The target is the probable Fe(2+)-trafficking protein: MSRTIFCTFLQREAEGQDFQLYPGELGKRIYNEISKEAWAQWQHKQTMLINEKKLNMMNAEHRKLLEQEMVNFLFEGKEVHIEGYTPEDKK

The starting nanobody, numbered sequentially along its chain: QWQLVESGGGLVQAGGSLRLSCTASGFPIRNFDVGWYRQTAGNEREWVAFIFSEGTILYADSVKGRFTISRDNAKNTVYLQMNSLKPEDTAVYYCAAILDHGLFTSWGQGTPVTVSS

Computed backbone of the complex, before any changes:
């Protein structure tokens, strides 16, 4: 059974994800606002970024950069105030 | 090649405890974000506890104070200690190891937990 959401990335109704994969406020926002189609587009972009920039996914700094790119890509640089989400807890 | 195997599920009375294990083979669990999820028939899978690769831990409100997630890198295993179990905790519990914000996600087969009243 699919759910229909208004996808912030596509700016239209589209099929939402099956469940909340990531926890926290960012994960809730993705679940509520980012369609399967939009998520697939991010995953393609992510693959291109990893290959183009030679990112090592076992490197924490590279994962942090990808997270920043994810937020920028999906939400077009909007500031996201997400309590309890700490992508850089080791700074 | 990457595999996750859950274990530790079973039948337990309300108020009891269980410890679930999620053991990885083929990759070092320490470098992944790892979550425990649960699912009942006809419902969406829901996350319950999560440990980020850098060590940050989150719990769903429904399990805070009762469940504890931990990681043992030497055994390549993530645990879910479930205390004060309630009948509504009855579900199939899954672990997932997540790399690159979901570009790669590996799921275990699930381990059923039944909490009787």
């Amino acid at each position: 059974m699919s759910r229909t959401i208004f996808c912030t990335f596509l700016q239209r109704e589209a099929e939402g994800q099956d469940f909340q994969l990531y926890p926290g406020e960012l994960g809730k926002r993705i679940y509520n606002e980012i369609s399967k189609e939009a998520w697939a587009q991010w995953q393609h972009k992510q693959t291109m970024l990893i290959n183009e920039k030679k990112l090592n996914m076992m490197n924490a700094e590279h994962r942090k950069l990808l997270e920043q790119e994810m937020v920028n890509f999906l939400f077009e640089g909007k500031e996201v105030h997400i309590e309890g989400y700490t992508p850089e807890d080791k700074k | 090649q990457w595999q996750l195997v859950e274990s530790g599920g079973g039948l337990v009375q309300a108020g009891g405890s269980l410890r679930l294990s999620c053991t990885a083979s083929g990759f070092p669990i320490r470098n992944f974000d790892v979550g425990w999820y649960r699912q009942t028939a006809g419902n969406e899978r829901e996350w319950v506890a999560f440990i980020f690769s850098e060590g940050t831990i989150l719990y769903a409100d429904s399990v805070k104070g009762r469940f504890t997630i931990s990681r043992d890198n030497a055994k390549n295993t993530v645990y879910l200690q479930m205390n004060s179990l309630k009948p509504e905790d009855t579900a199939v519990y899954y672990c997932a190891a997540i790399l690159d914000h979901g570009l790669f996600t590996s799921w275990g087969q699930g381990t059923p937990v039944t909490v009787s009243s």

All structures and binding outcomes here are computed predictions, not measurements.

What's the likely effect of E54→D/T56→I in the binder's CDR2?

Result: Likely no real change in binding. Neither position holds a steady contact with the target before or after, which may explain the indifference. The starting sequence remains the working design.

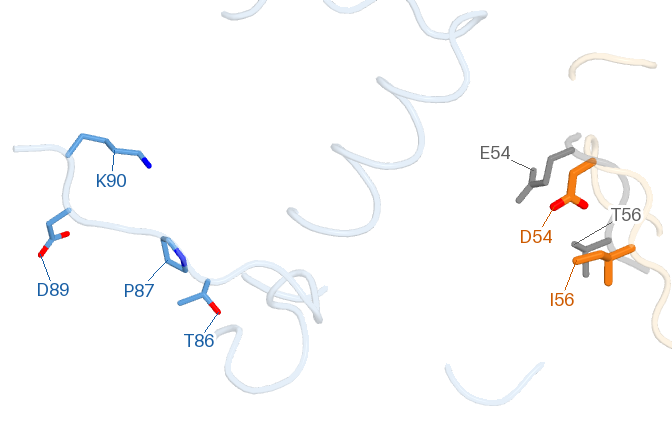
E54→D/T56→I, with old side chains in gray, new ones in orange, and target T86, P87, D89 and K90 in blue. Here and below, any dashes link polar atoms that lie close in one sampled model; only those that persist from model to model count as bonds in the text.

Will the target be bound less tightly after D33→R in CDR1?

Result: Yes, far less tightly, by prediction. Binder D33 hydrogen-bonds to target Y22, whereas the arginine variant cannot be placed with confidence. A long, positive side chain probably fits poorly where a short acid meets the tyrosine. D33 stays.

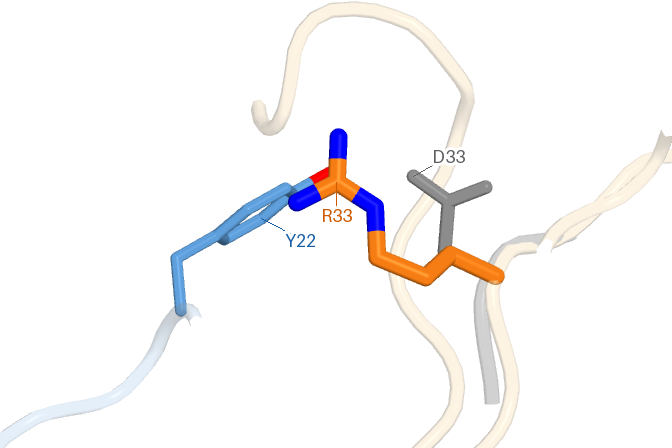
D33→R laid onto the earlier design's pose, with target Y22.

Might the H101→F variant, in CDR3, be expected to bind more poorly?

Result: No; it should bind better. The histidine rests against target Y22, E67 and M70, and phenylalanine adds W39 to these. Its nonpolar ring seems to suit these largely hydrophobic neighbors, although binder G102 loses its backbone hydrogen bond to target Q43. F101 joins the working design.

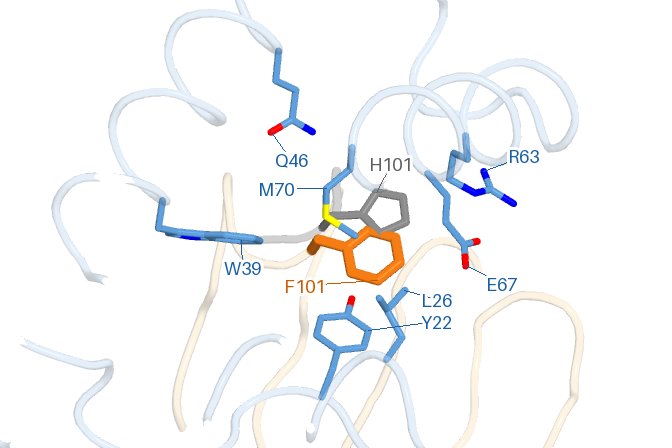
H101→F with target Y22, W39, E67 and M70.

Could F101→Q give the binder a tighter hold?

Result: No, a far looser hold is predicted. Flexible, polar glutamine replaces the ring that lies against target Y22, W39, E67 and M70, and no reliable binding arrangement emerges. Losing that nonpolar surface is the likely cause.

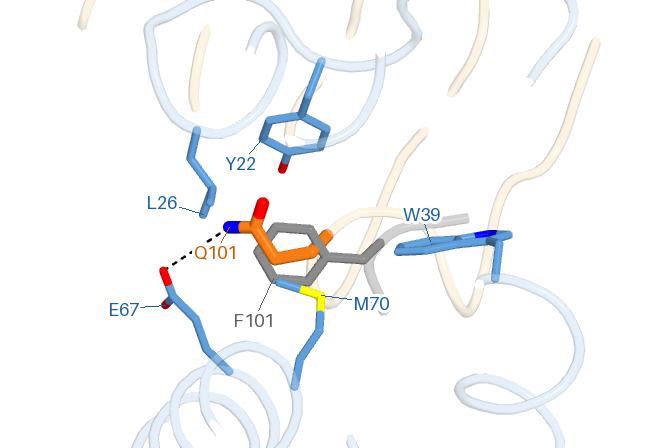
F101→Q with target Y22, L26, W39, E67 and M70.

How would F52→I in CDR2 change the interaction?

Result: It would likely weaken it. Binder F52 leans on target Y22 and P23, while isoleucine only grazes Y22. Aromatic faces stack well on proline and tyrosine, and a branched side chain probably cannot imitate that.

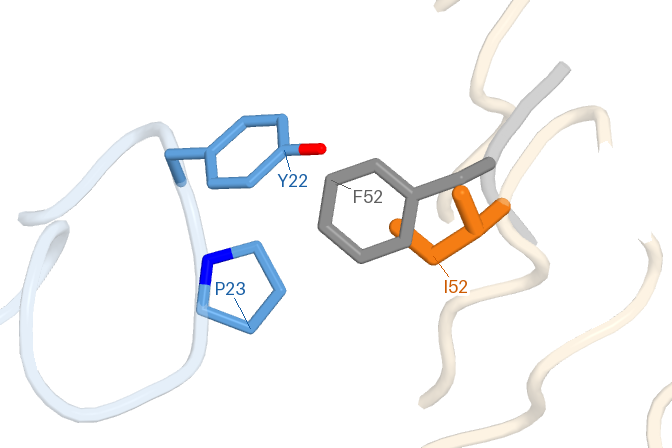
F52→I with target Y22 and P23.

Is binding lower or higher after F52→L?

Result: Lower, as modelled. Leucine also loses target P23 and scarcely reaches Y22. Both replacements are hydrophobic, so the ring's shape and reach appear to be what matters. The working design keeps F52.

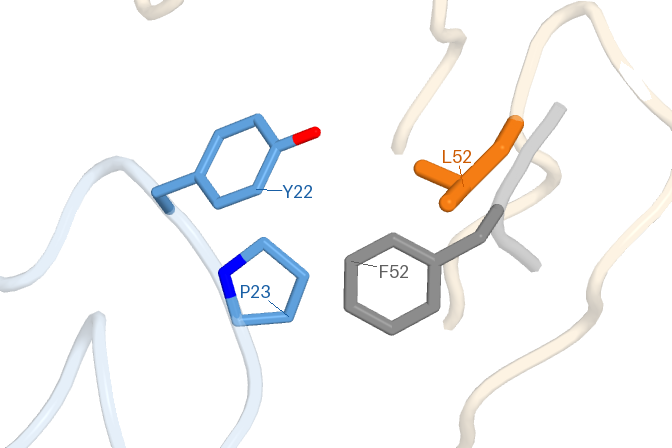
F52→L with target Y22 and P23.

What's the likely effect of F101→V?

Result: Likely a loss in binding. Valine retains target Y22 and M70 but gives up W39 and E67, and binder D33 no longer nestles against Y22. Valine costs less than glutamine, suggesting that nonpolar character helps but size matters too.

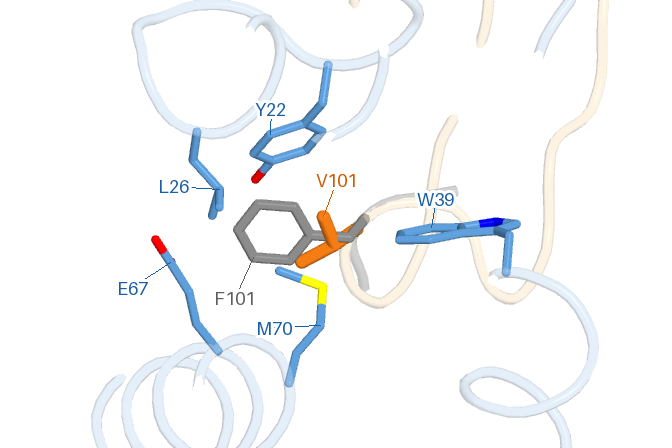
F101→V with target Y22, W39, E67 and M70.

Will the target be bound less tightly after L103→N in CDR3?

Result: No, about as tightly, by prediction. Both side chains sit against target Q46. Asparagine adds a hydrogen bond to it, and binder D100 now presses on it too. The new bond may merely repay the cost of shedding water. L103 stays.

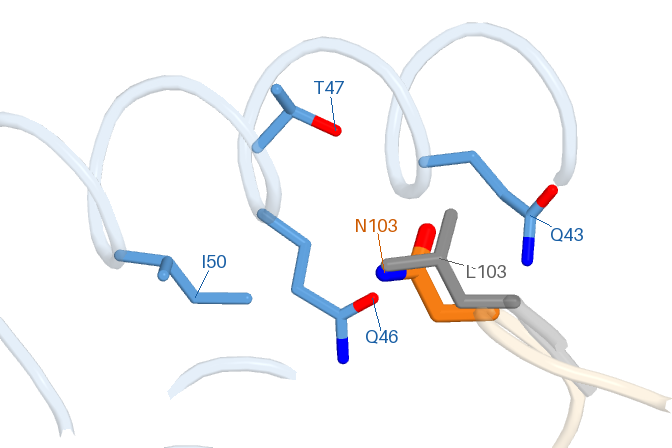
L103→N with target Q43, Q46, T47 and I50.

Might the F101→G variant be expected to bind more poorly?

Result: Yes, much poorer binding is expected. Glycine has no side chain to offer target Y22, W39, E67 and M70, and the variant's placement is uncertain. It probably leaves a gap and may also loosen CDR3.

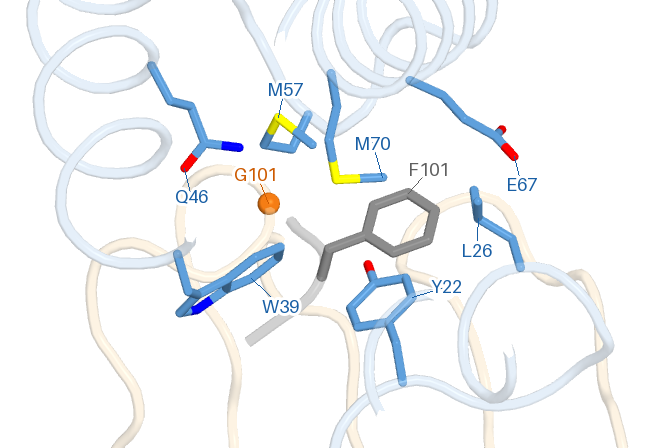
F101→G with target Y22, W39, E67 and M70.

Could D100→E in CDR3 give the binder a tighter hold?

Result: Yes, a tighter hold is predicted. Binder D100 touches target M57 and makes a backbone hydrogen bond to Q46. The longer glutamate instead lies against target R63 and L66, while binder L103 picks up M57. This packing apparently outweighs the nearby negative charge of target E67. E100 is carried forward with F101.

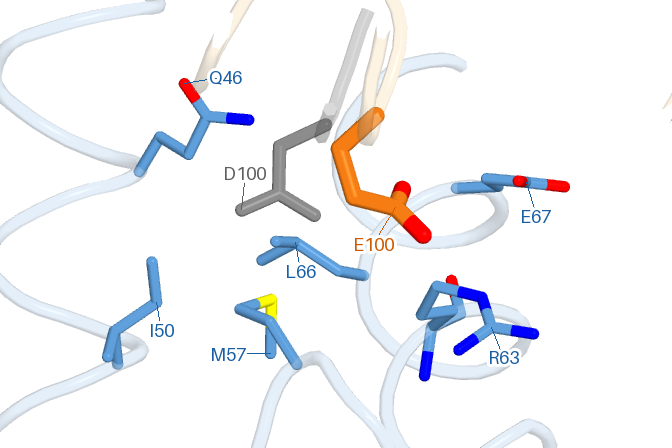
D100→E with target Q46, M57, R63, L66 and E67.

How would F50→W in CDR2 change the interaction?

Result: It would likely weaken it greatly. Either ring meets target Y22 and P23, but with tryptophan, binder D33 loses its hydrogen bond and packing with Y22, and binder F32 leaves target M58. Binder E44 gains packing against target Y31, and binder E100 a backbone hydrogen bond to target Q46, evidently too little to compensate. The bulkier ring may displace its neighbors, and F50 stays.

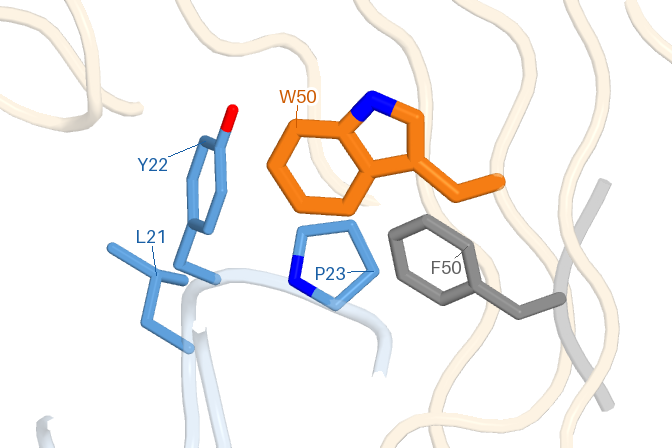
F50→W with target L21, Y22 and P23.

Is binding lower or higher after T56→Y in CDR2?

Result: Neither; predicted binding is essentially the same. In the working design, binder T56 now touches target G84, while tyrosine finds no lasting partner. That contact seems to count for little, and the change is not adopted.

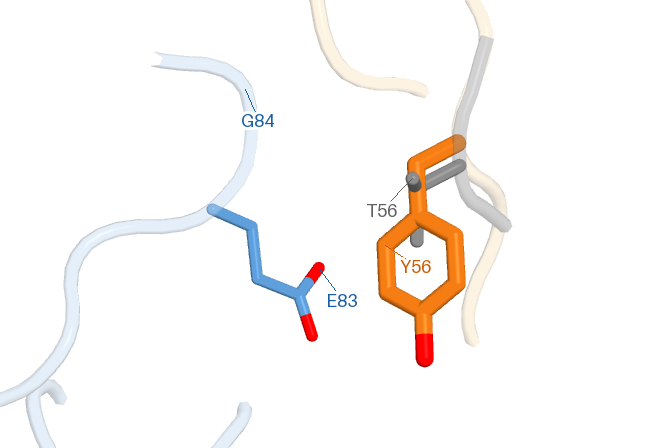
T56→Y with target E83 and G84.

What's the likely effect of F52→L/E54→K?

Result: Likely a large loss in binding. Binder F52 here spans target Y22, P23, E83 and G84, whereas leucine just brushes Y22. Lysine loses the glutamate's contact with G84, and binder F104 replaces L103 against target M57. Leucine was unfavorable alone in an earlier design, but this round cannot apportion the loss. Neither change is kept.

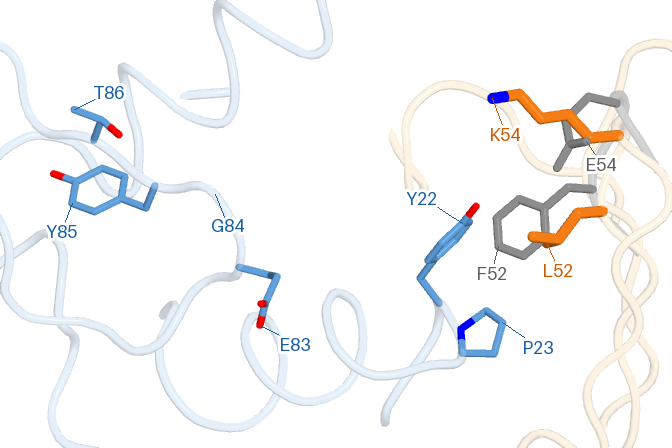
F52→L/E54→K with target Y22, P23, E83 and G84.

Will the target be bound less tightly after S53→A/I98→F, in CDR2 and CDR3?

Result: No, more tightly, by prediction, and the binder shifts position. Where serine skims target R63, alanine rests on M57. Where isoleucine contacts target L21 and Y22, phenylalanine keeps only L21.

Binder D33 trades its hydrogen bond to target Y22 for a salt bridge with R63. Binder F52 also reaches R63, and binder W47 gains target G24, while binder N31 and F32 release target M58. The gain may come from this rearrangement, though this round alone credits neither change. Both enter the working design.

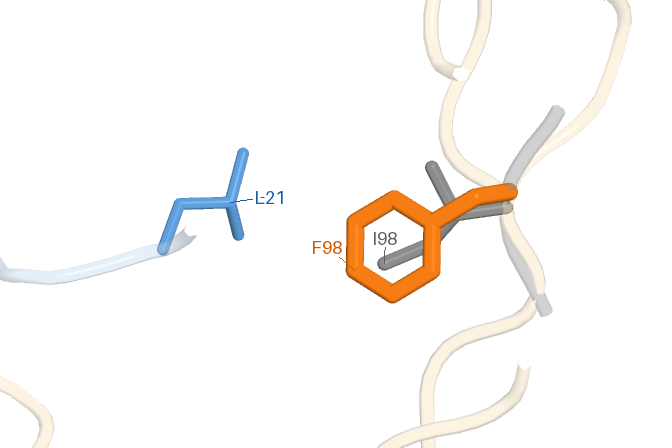
I98→F with target L21, the old binder laid onto the new pose.

Might the F98→I variant, which retains A53, be expected to bind more poorly?

Result: Yes, poorer binding is expected. The binder shifts again: isoleucine touches target Y22 as well as L21, and binder D33 and F50 return to Y22. The salt bridge disappears, along with the contacts of binder F52 with target R63 and binder W47 with target G24. This isolates F98 as a contributor, probably through the orientation it supports, and it stays.

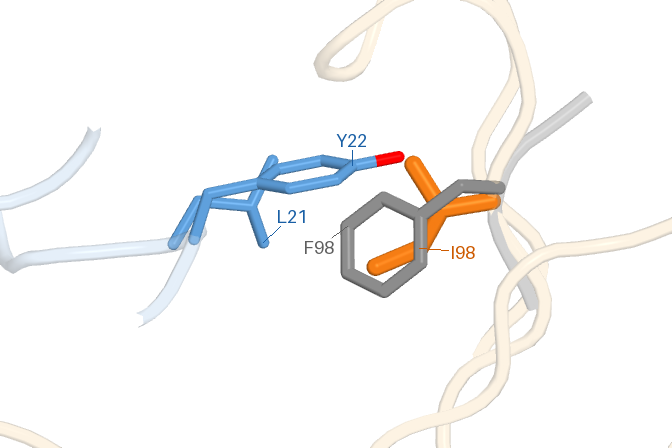
F98→I with target L21 and Y22, the old binder laid onto the new pose.

Could F52→Y/L58→F in CDR2 give the binder a tighter hold?

Result: No, the predicted hold is far looser. Binder F52 and L58 both rest on target P23, with F52 also against R63, but the variant finds no dependable fit. Added bulk may crowd the proline, though either change could be responsible.

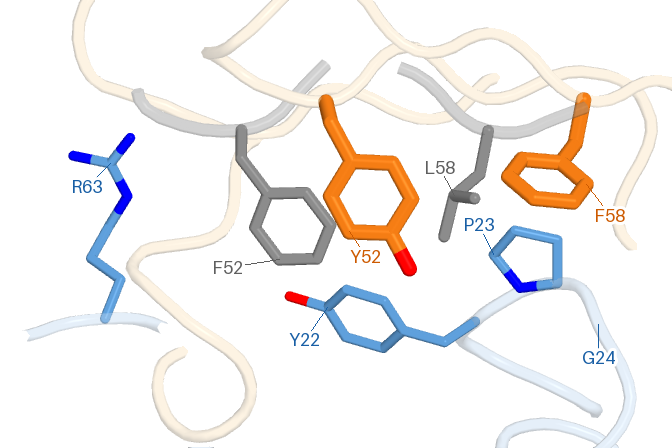
F52→Y/L58→F with target Y22, P23, G24 and R63.

How would E100→N change the interaction?

Result: It would likely weaken it greatly. Binder E100 has no stable contact in the current pose, while asparagine settles against target Q46 and M57. Neighboring F101 loses target I50 and its backbone hydrogen bond to Q46, picking up L21 and Y22. Binder N31 replaces E54 against target M58. Glutamate's own contacts don't explain its advantage; it may help position the loop. E100 stays.

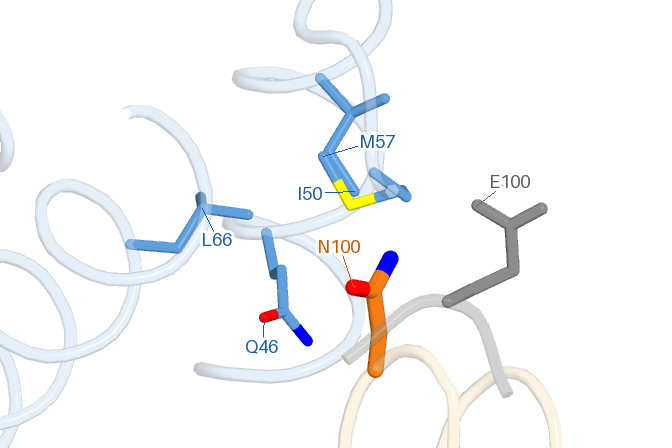
E100→N with target Q46, I50, M57 and L66, the old binder laid onto the new pose.

The best design of the series carries S53→A/I98→F/D100→E/H101→F and is predicted to bind far better than the start, with a confidently modelled interface: QWQLVESGGGLVQAGGSLRLSCTASGFPIRNFDVGWYRQTAGNEREWVAFIFAEGTILYADSVKGRFTISRDNAKNTVYLQMNSLKPEDTAVYYCAAFLEFGLFTSWGQGTPVTVSS

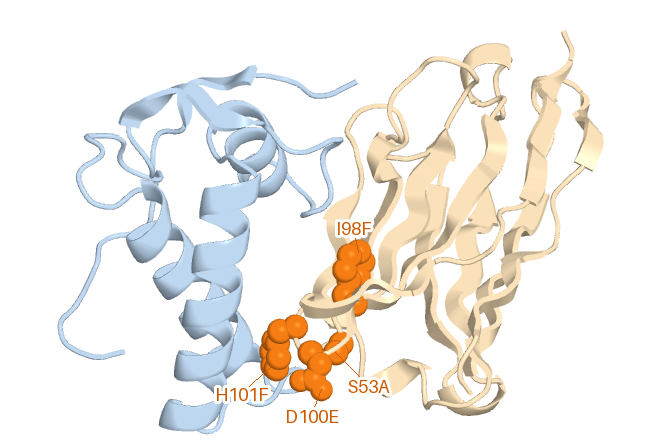
The final complex, with the target in pale blue, the binder in pale orange, and side chains that differ from the start as orange spheres.

The predictions favor a binder that covers the target's F19 to G24 loop with aromatic and nonpolar side chains. Binder Y37, W107 and F98 meet target L21, the first two also meeting F19, while binder W47, F50, F52 and L58 gather around target P23. Binder E44 hydrogen-bonds to target Y31, although the framework positions were never varied.

They also favor engaging target R63, with a short acid at binder position 33 and phenylalanine at 52. Position 101 prefers a large nonpolar ring, which ends up against target I50, M57, R63 and L66, and glutamate does best beside it at 100. Binder A53 touches target M57, but its separate value is unknown. Positions 54, 56 and 103 tolerate some changes in the earlier pose, without benefit.

The predictions advise against arginine at 33, tryptophan at 50, branched aliphatic residues at 52, isoleucine at 98, asparagine at 100, small or polar residues at 101, and enlarging 52 and 58 together.